Designing a minibinder for a HEAT repeat-containing protein

The target is a HEAT repeat-containing protein from Streptosporangiales.

Target sequence: MQTQTGDDLMARVLAHANDDDVLGSAANDLLEEVFAGYPVDNLRRLLRSDHEKIVRTGAWLLSELGELAAPLADELPALLASPLRQVRFFAVEAVLNAGDADGPLAARALALVRDGDDAVRWKVLSFLSAAETEQLAAGAEALEDAELKGLTEWLVRLDSEEVDPREVVARLEGGDRTARMFAAAAAARLSDEDDTNLLAHAATAEDEEIRSFALEQLDDLQ

Starting binder: MRREFLEFYRDMLRELFEAAREEGGDIDDLEDYFNAYSDRNVRDVSFRSSLYKKFLQFLFFLSD

Folding the sequences together gives this model.
Amino acid sequence: MQTQTGDDLMARVLAHANDDDVLGSAANDLLEEVFAGYPVDNLRRLLRSDHEKIVRTGAWLLSELGELAAPLADELPALLASPLRQVRFFAVEAVLNAGDADGPLAARALALVRDGDDAVRWKVLSFLSAAETEQLAAGAEALEDAELKGLTEWLVRLDSEEVDPREVVARLEGGDRTARMFAAAAAARLSDEDDTNLLAHAATAEDEEIRSFALEQLDDLQ
Amino acid sequence: MRREFLEFYRDMLRELFEAAREEGGDIDDLEDYFNAYSDRNVRDVSFRSSLYKKFLQFLFFLSD
Repeated sequence: MQTQTGDDLMARVLAHANDDDVLGSAANDLLEEVFAGYPVDNLRRLLRSDHEKIVRTGAWLLSELGELAAPLADELPALLASPLRQVRFFAVEAVLNAGDADGPLAARALALVRDGDDAVRWKVLSFLSAAETEQLAAGAEALEDAELKGLTEWLVRLDSEEVDPREVVARLEGGDRTARMFAAAAAARLSDEDDTNLLAHAATAEDEEIRSFALEQLDDLQ
Repeated sequence: MRREFLEFYRDMLRELFEAAREEGGDIDDLEDYFNAYSDRNVRDVSFRSSLYKKFLQFLFFLSD
């Protein structure tokens, strides 16, 4: 339906990669067309482009489509490994928003908790804090890295068992940065409007990244 | 609920780009247009916060 409109928007994106106003406007309109039935497979053309802004546009579109991006799941491993930080960022978001229990994809996204870029790491924190238990469990099963596997299994356990908050505090205060990141996510998963103590503790962390994440999570609860 | 939020967000972005085009602004001015739009049209603090977060992610996709 409306394939001509979608085709015109695709052409506009491809022709205006260096004009952010045109690119941004066309990308948002193209997103609307995909929700209206424009074939999602056409977005492969964007994802496989040699132009950085075009690949970033494709990755952003995937992140916004949620479950509609499912036919493009085979593109996500390359996007999660992209040299472009925006592409990795939106690929993590796309895995989260698709929400299915694809273990290998979840594992690839979780490994980016050690990414060199702070925005990508923040998105993985968001993933760890927001992902359904089943998605985390599938990721843990697929993970080969023993530390990431163990920490992800720990988060899955926290969702289903009564938790001693001292487990979270010990990891927040520990010397292992990866464990501190997982503990910040644990604080978010365990906190609610009636009990914000773990997030309040995380908001006092020495690591500015963890403090910022915890403060944002506290704001979300209000 | 999520669909309503995302539809609002996409309509808002369209209006921000229209405002920028009308006033001779560019992508660098888009946050000012966002603030003006949300001041006029969004009362709920939580909704505005969610909207702003998506807007920042949109700017991140375009940023150099």

Nothing here has been measured, and all structures and effects on binding are a model's predictions.

Step 1 gives the binder p.Leu6Met, p.Gln57Glu and p.Phe61Met. On the target, Leu6 grazes Glu64, Gln57 touches Phe89 and hydrogen-bonds to Lys123, and Phe61 rests against Ala27, Thr57, Trp60 and Phe90. What follows?

Prediction: The score is about level, so the starting design remains the parent, the best so far. Glu57 forms a salt bridge with target Lys123 but sits near the acidic Glu64 and Glu93, which may cancel the gain. Met61 keeps most of the ring's contacts.

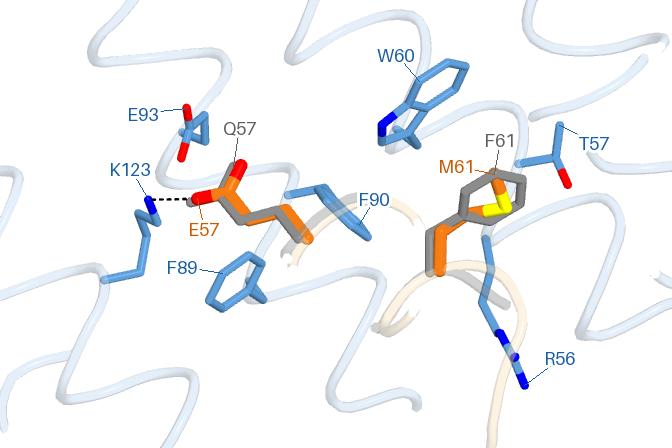
Binder p.Phe61Met and p.Gln57Glu near target Trp60, Phe90 and Lys123, with old side chains gray, new ones orange and target residues blue. These views use one predicted model apiece and draw its polar contacts as dashes; the text follows the consensus of the predictions, so the two can differ.

Step 2 combines p.Arg2Tyr, p.Arg10Ile, p.Ser46Lys and p.Ser49Lys. Only Arg10, in the binder's first helix, has steady contacts, including target Leu31, Phe35 and a salt bridge to Glu32. How does this trade fare?

Prediction: It is superior by the score and becomes the parent. Ile10 lies against target Leu31 and Glu32, Lys49 pairs with Asp219, and Tyr2 and Lys46 make glancing contacts. Positive charge beside the target's acidic end plausibly helps, though no substitution is tested alone.

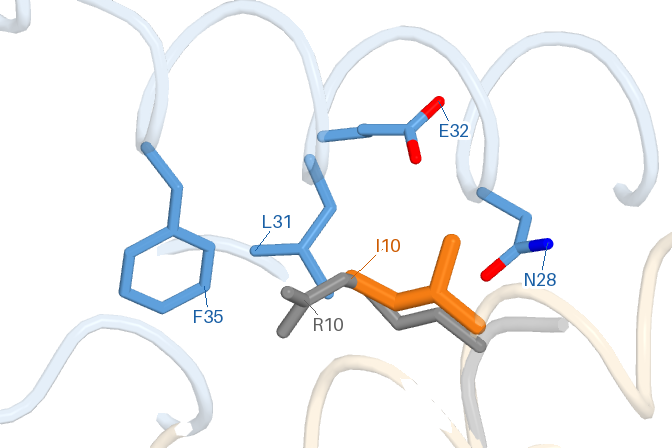
Binder p.Arg10Ile beside target Asn28, Leu31, Glu32 and Phe35.

Step 3 brings p.Leu13Trp, p.Arg14Gln, p.Leu62Phe and p.Asp64Glu. On the target, Leu13 touches Asn28, Arg14 pairs with Asp29 and Glu32, Leu62 covers Leu23 and Gly24, and Asp64 pairs with Arg56. What happens?

Prediction: Predicted affinity falls sharply, and the model cannot place the binder reliably. Tryptophan may be too bulky, and glutamine cannot form salt bridges. The parent stays.

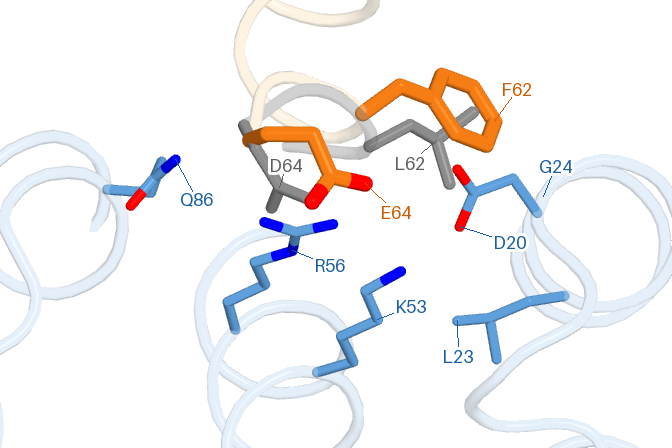
Binder p.Leu62Phe and p.Asp64Glu near target Leu23, Gly24 and Arg56.

Step 4 tries p.Leu13Tyr, p.Phe17Ser, p.Phe60Tyr and p.Leu62Asn. Leu13 and Leu62 sit as before, Phe17 covers target Asp21, Gly24 and Ser25, and Phe60 nestles among target Arg85, Gln86, Phe89, Phe90 and Ala119. What do more polar side chains do here?

Prediction: The variant is far inferior by the score, has no dependable placement and is dropped. Losing so much hydrophobic surface at once probably undermines the packing.

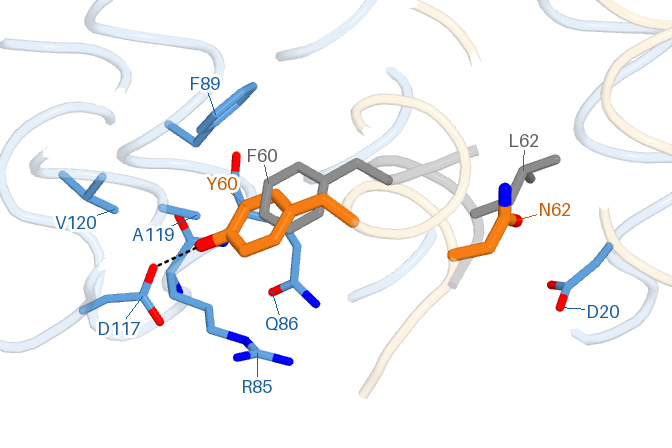
Binder p.Phe60Tyr and p.Leu62Asn near target Asp20, Arg85, Gln86 and Phe89.

Step 5 makes p.Tyr2Asp, p.Asp26Glu and p.Lys54Arg. Tyr2 brushes target Glu64, the loop residue Asp26 brushes target Asp21, and Lys54 forms a salt bridge with Glu64. Does the score move?

Prediction: Hardly, and the parent stands. Asp2 and Glu26 have no steady contacts, while Arg54 preserves the bridge, suggesting that either positive side chain serves.

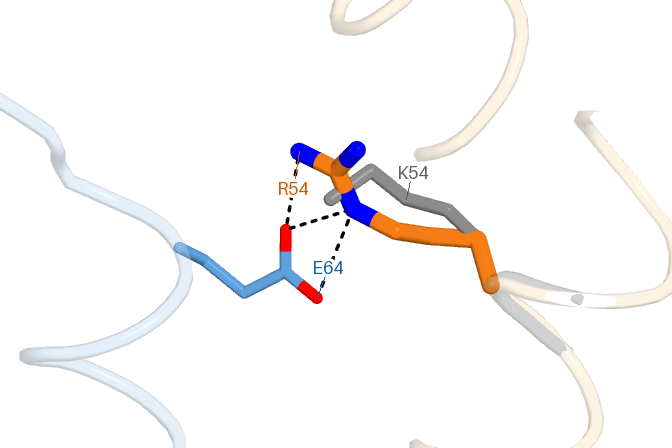
Binder p.Lys54Arg beside target Glu64.

Step 6 introduces p.Arg14His, p.Gly25Arg and p.Asp26His. Arg14 bridges target Asp29 and Glu32, while the two loop residues skim target Asp21. What is the effect?

Prediction: Predicted affinity falls, so the parent is kept. His14, shorter and mostly neutral, holds only a hydrogen bond to target Asp29, and Arg25 finds no partner. The lost salt bridges are a likely cause.

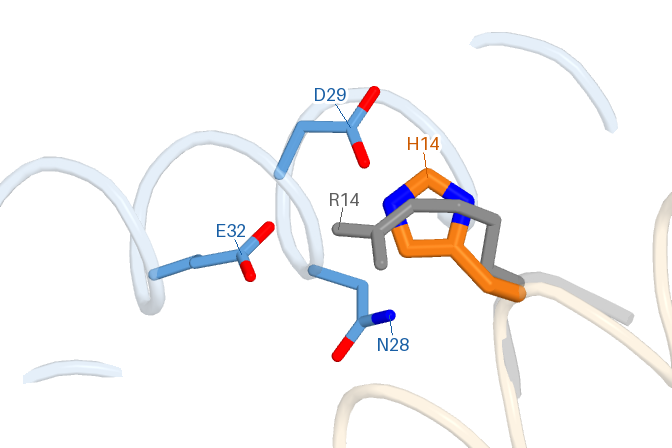
Binder p.Arg14His near target Asn28, Asp29 and Glu32.

Step 7 pairs p.Arg3Lys with p.Phe17Val and p.Phe61Tyr. Arg3 grazes target Phe35, Phe17 lies over target Gly24 and its neighbors, and Phe61 sits against target Trp60 and Phe90. How does the variant compare?

Prediction: It is inferior by the score and is set aside. Tyr61 keeps its packing and adds a hydrogen bond to target Thr57, but Val17 only just reaches Ser25. Uncovering that flat patch may be the main cost.

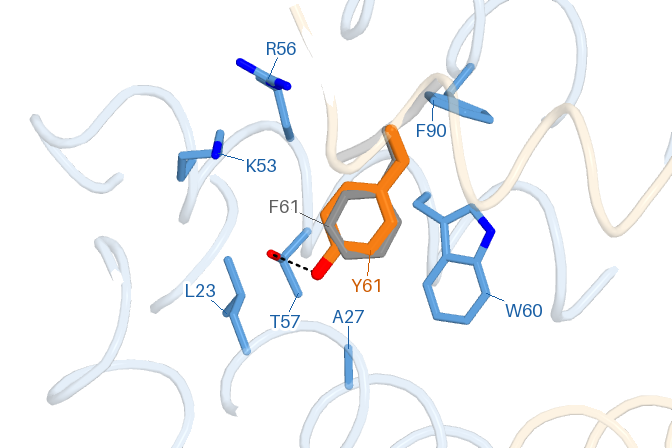
Binder p.Phe61Tyr among target Arg56, Thr57, Trp60 and Phe90.

Step 8 joins p.Ile10Tyr to p.Leu62Phe and p.Asp64Glu. On the target, Ile10 touches Leu31 and Glu32, Leu62 touches Leu23 and Gly24, and Asp64 pairs with Arg56. What do larger residues bring?

Prediction: A fall in predicted affinity, leaving the parent in place. Tyr10 hydrogen-bonds to target Glu64, but the binder's tail loses its bonds from positions 62 and 64 to target Arg56, which may outweigh that. Because this variant still docks, position 13 or 14 probably contributed to step 3's collapse.

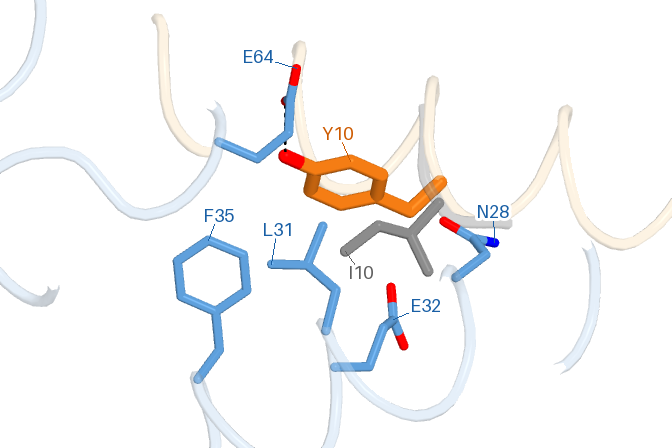
Binder p.Ile10Tyr near target Leu31, Phe35 and Glu64.

Step 9 applies p.Phe17Lys, p.Gln57Met and p.Phe60Trp. Phe17 covers target Gly24, Gln57 bonds to target Lys123, and Phe60 adjoins target Phe89 and Phe90. Where does this lead?

Prediction: Predicted affinity drops steeply, no convincing complex emerges, and the parent remains. Lysine may be a poor replacement for a flat ring, and tryptophan may crowd its site.

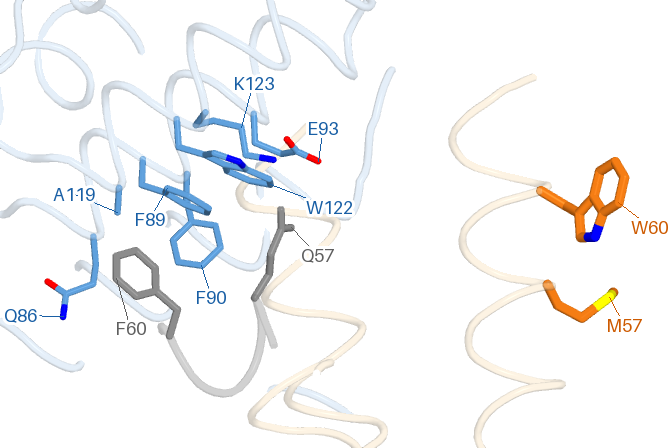
Binder p.Phe60Trp and p.Gln57Met, overlaid on the parent's pose, near target Phe89, Phe90 and Lys123.

Step 10 groups p.Phe17Val, p.Lys53Tyr, p.Gln57Met and p.Leu62Phe. Lys53, in the binder's third helix, bridges target Glu216 and Asp220, and the others contact target Gly24, Lys123 and Leu23 as before. What results?

Prediction: The design is far inferior by the score, docks uncertainly and is discarded. Val17 and Phe62 each appeared in docked but inferior variants, so removing Lys53's charge may compound existing losses.

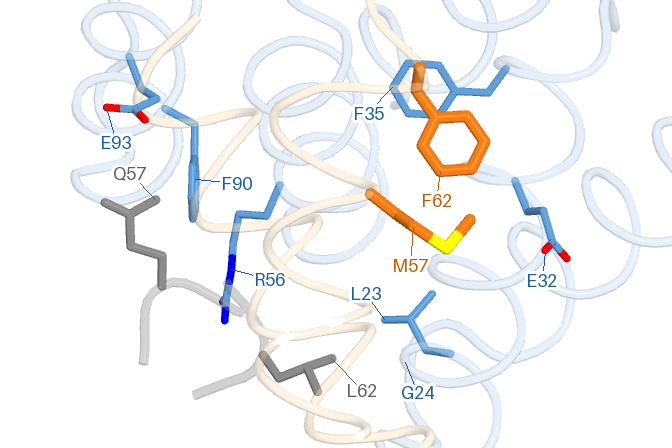
Binder p.Leu62Phe and p.Gln57Met, overlaid on the parent's pose, with target Leu23, Gly24, Arg56 and Phe90.

Step 11 uses p.Leu6Ile, p.Asp26Arg, p.Phe61Met and p.Leu62Met. On the target, Leu6 touches Phe35, Asp26 skims Asp21, and Phe61 and Leu62 line the surface from Trp60 to Leu23. What changes?

Prediction: Predicted affinity holds about steady, as does the parent. Ile6 still meets target Phe35, and both methionines retain most of the packing and backbone bonds to target Arg56. Flexible hydrophobic side chains seem acceptable here.

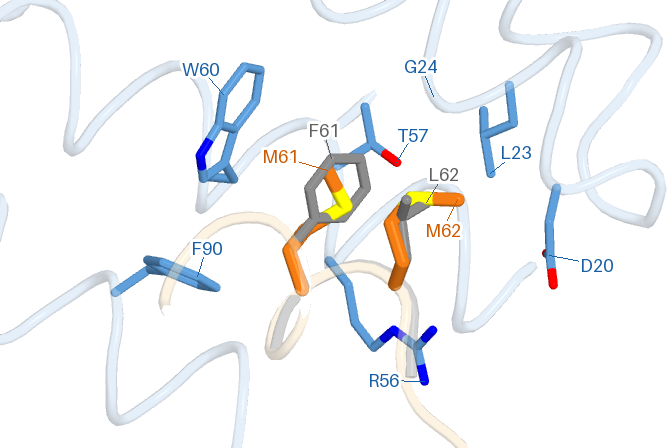
Binder p.Phe61Met and p.Leu62Met against target Leu23, Arg56, Trp60 and Phe90.

Step 12 carries p.Phe8Ala, p.Asp11Lys, p.Lys49Arg and p.Phe61Gln. Phe8 has no steady target contact, Asp11 lies near like-charged target Glu32, Lys49 pairs with target Asp219, and Phe61 meets target Trp60 and Phe90. How does it do?

Prediction: Predicted affinity plunges and the binder's position becomes uncertain, so nothing carries forward. Polar glutamine may suit the aromatic site poorly, or Phe8 may support the binder's own fold.

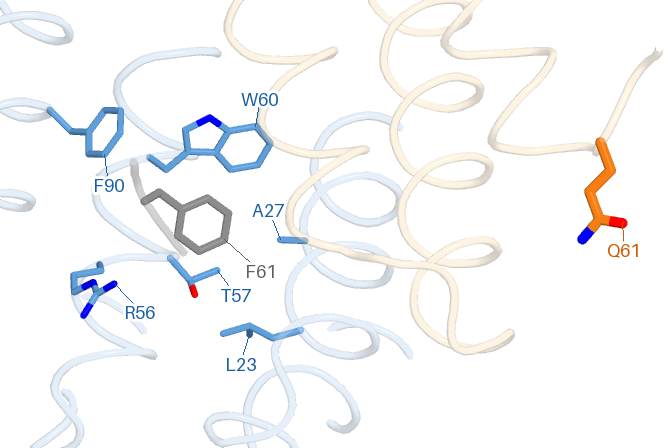
Binder p.Phe61Gln, overlaid on the parent's pose, among target Thr57, Trp60 and Phe90.

Step 13 tests p.Leu13Phe, p.Phe17Tyr and p.Lys49Ala, whose original residues contact target Asn28, Gly24 and Asp219, respectively. What is the verdict?

Prediction: Far inferior by the score, so the parent stays. Tyr17 keeps its contacts, but Phe13 scarcely meets target Asn28 and Ala49 loses the salt bridge. Every aromatic tried at 13 accompanies a large fall, suggesting a poor fit, though never in isolation.

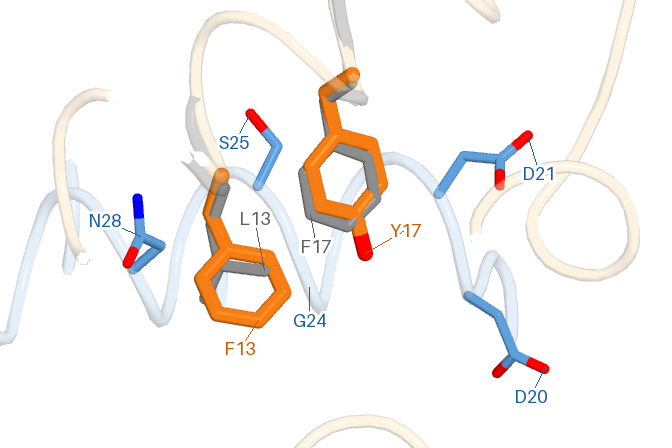
Binder p.Phe17Tyr and p.Leu13Phe over target Asp21, Gly24, Ser25 and Asn28.

Step 14 makes p.Gln57Ala, p.Phe61Leu and p.Leu62Tyr. On the target, Gln57 bonds to Lys123, Phe61 meets Trp60 and Phe90, and Leu62 covers Leu23 and Gly24. Which way does it go?

Prediction: The score is essentially unchanged, and the parent is retained. Ala57 gives up its hydrogen bond, Leu61 keeps most packing, and Tyr62 bonds to the backbone of target Gly24. Gains and losses may balance.

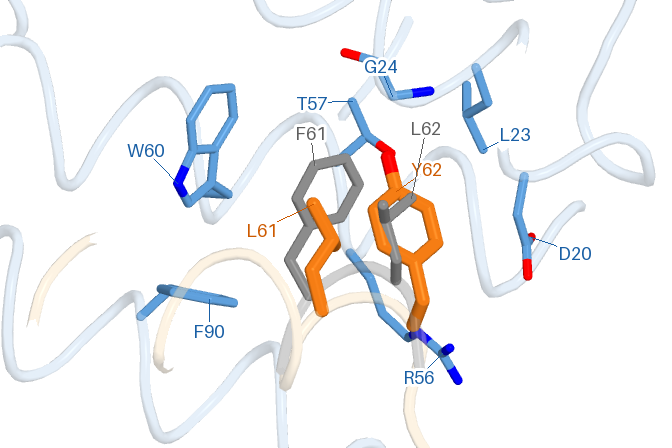
Binder p.Phe61Leu and p.Leu62Tyr near target Leu23, Gly24, Trp60 and Phe90.

Step 15 brings p.Leu6Met, p.Asp26Ser and p.Ile27Val. Leu6 touches target Phe35, Asp26 skims target Asp21, and Ile27, in the second helix, rests on target Asp20 and bonds through its backbone to Asp21. What comes of these?

Prediction: Predicted affinity rises, and this becomes the parent. Met6 reaches target Phe35 and Glu64, and Val27 lies against both aspartates. Closer packing may help. Ser26 also removes a negative charge, but other variants that did so showed no gain.

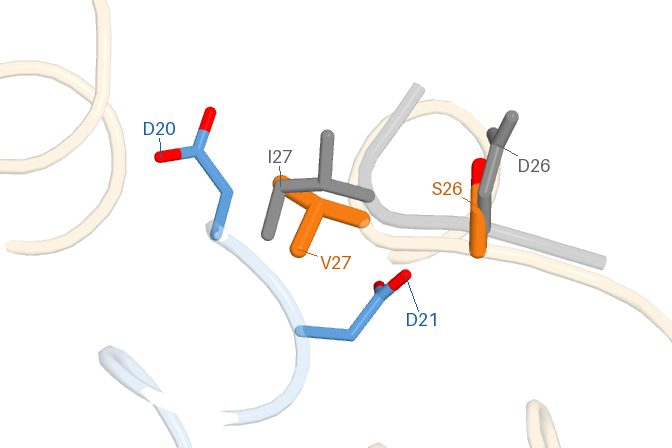
Binder p.Ile27Val and p.Asp26Ser beside target Asp20 and Asp21.

The best design carries the substitutions of steps 2 and 15, has a confidently modelled interface, and is superior to the start by the score.

Final binder: MYREFMEFYIDMLRELFEAAREEGGSVDDLEDYFNAYSDRNVRDVKFRKSLYKKFLQFLFFLSD

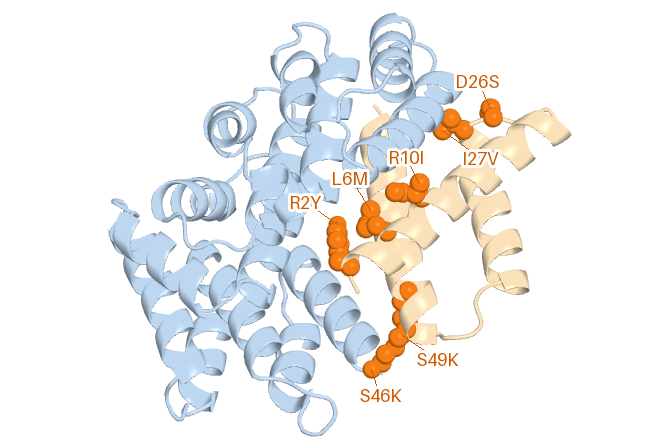
The final complex, with the target pale blue, the binder pale orange and side chains that differ from the start as orange spheres.

For this target, the predictions favor hydrophobic packing flanked by positive charge. In the binder's first helix, that means Met6 and Ile10 toward target Phe35 and Leu31, leucine at 13 and phenylalanine at 17. In the third, Phe58 and Phe60 meet the target's aromatic patch, while 61 accepts phenylalanine, methionine or leucine and 62 accepts leucine, methionine or tyrosine. Binder Arg14, Lys49, Lys53 and a positive residue at 54 pair with the target's acidic side chains, and Ser26 and Val27 sit by its Asp20 and Asp21.

The predictions disfavor aromatics at binder position 13, small or charged residues at 17, larger rings at 60, polar amides at 61 or 62, and loss of charge at 14, 49 or 53. Since substitutions always came in groups, each preference is an inference.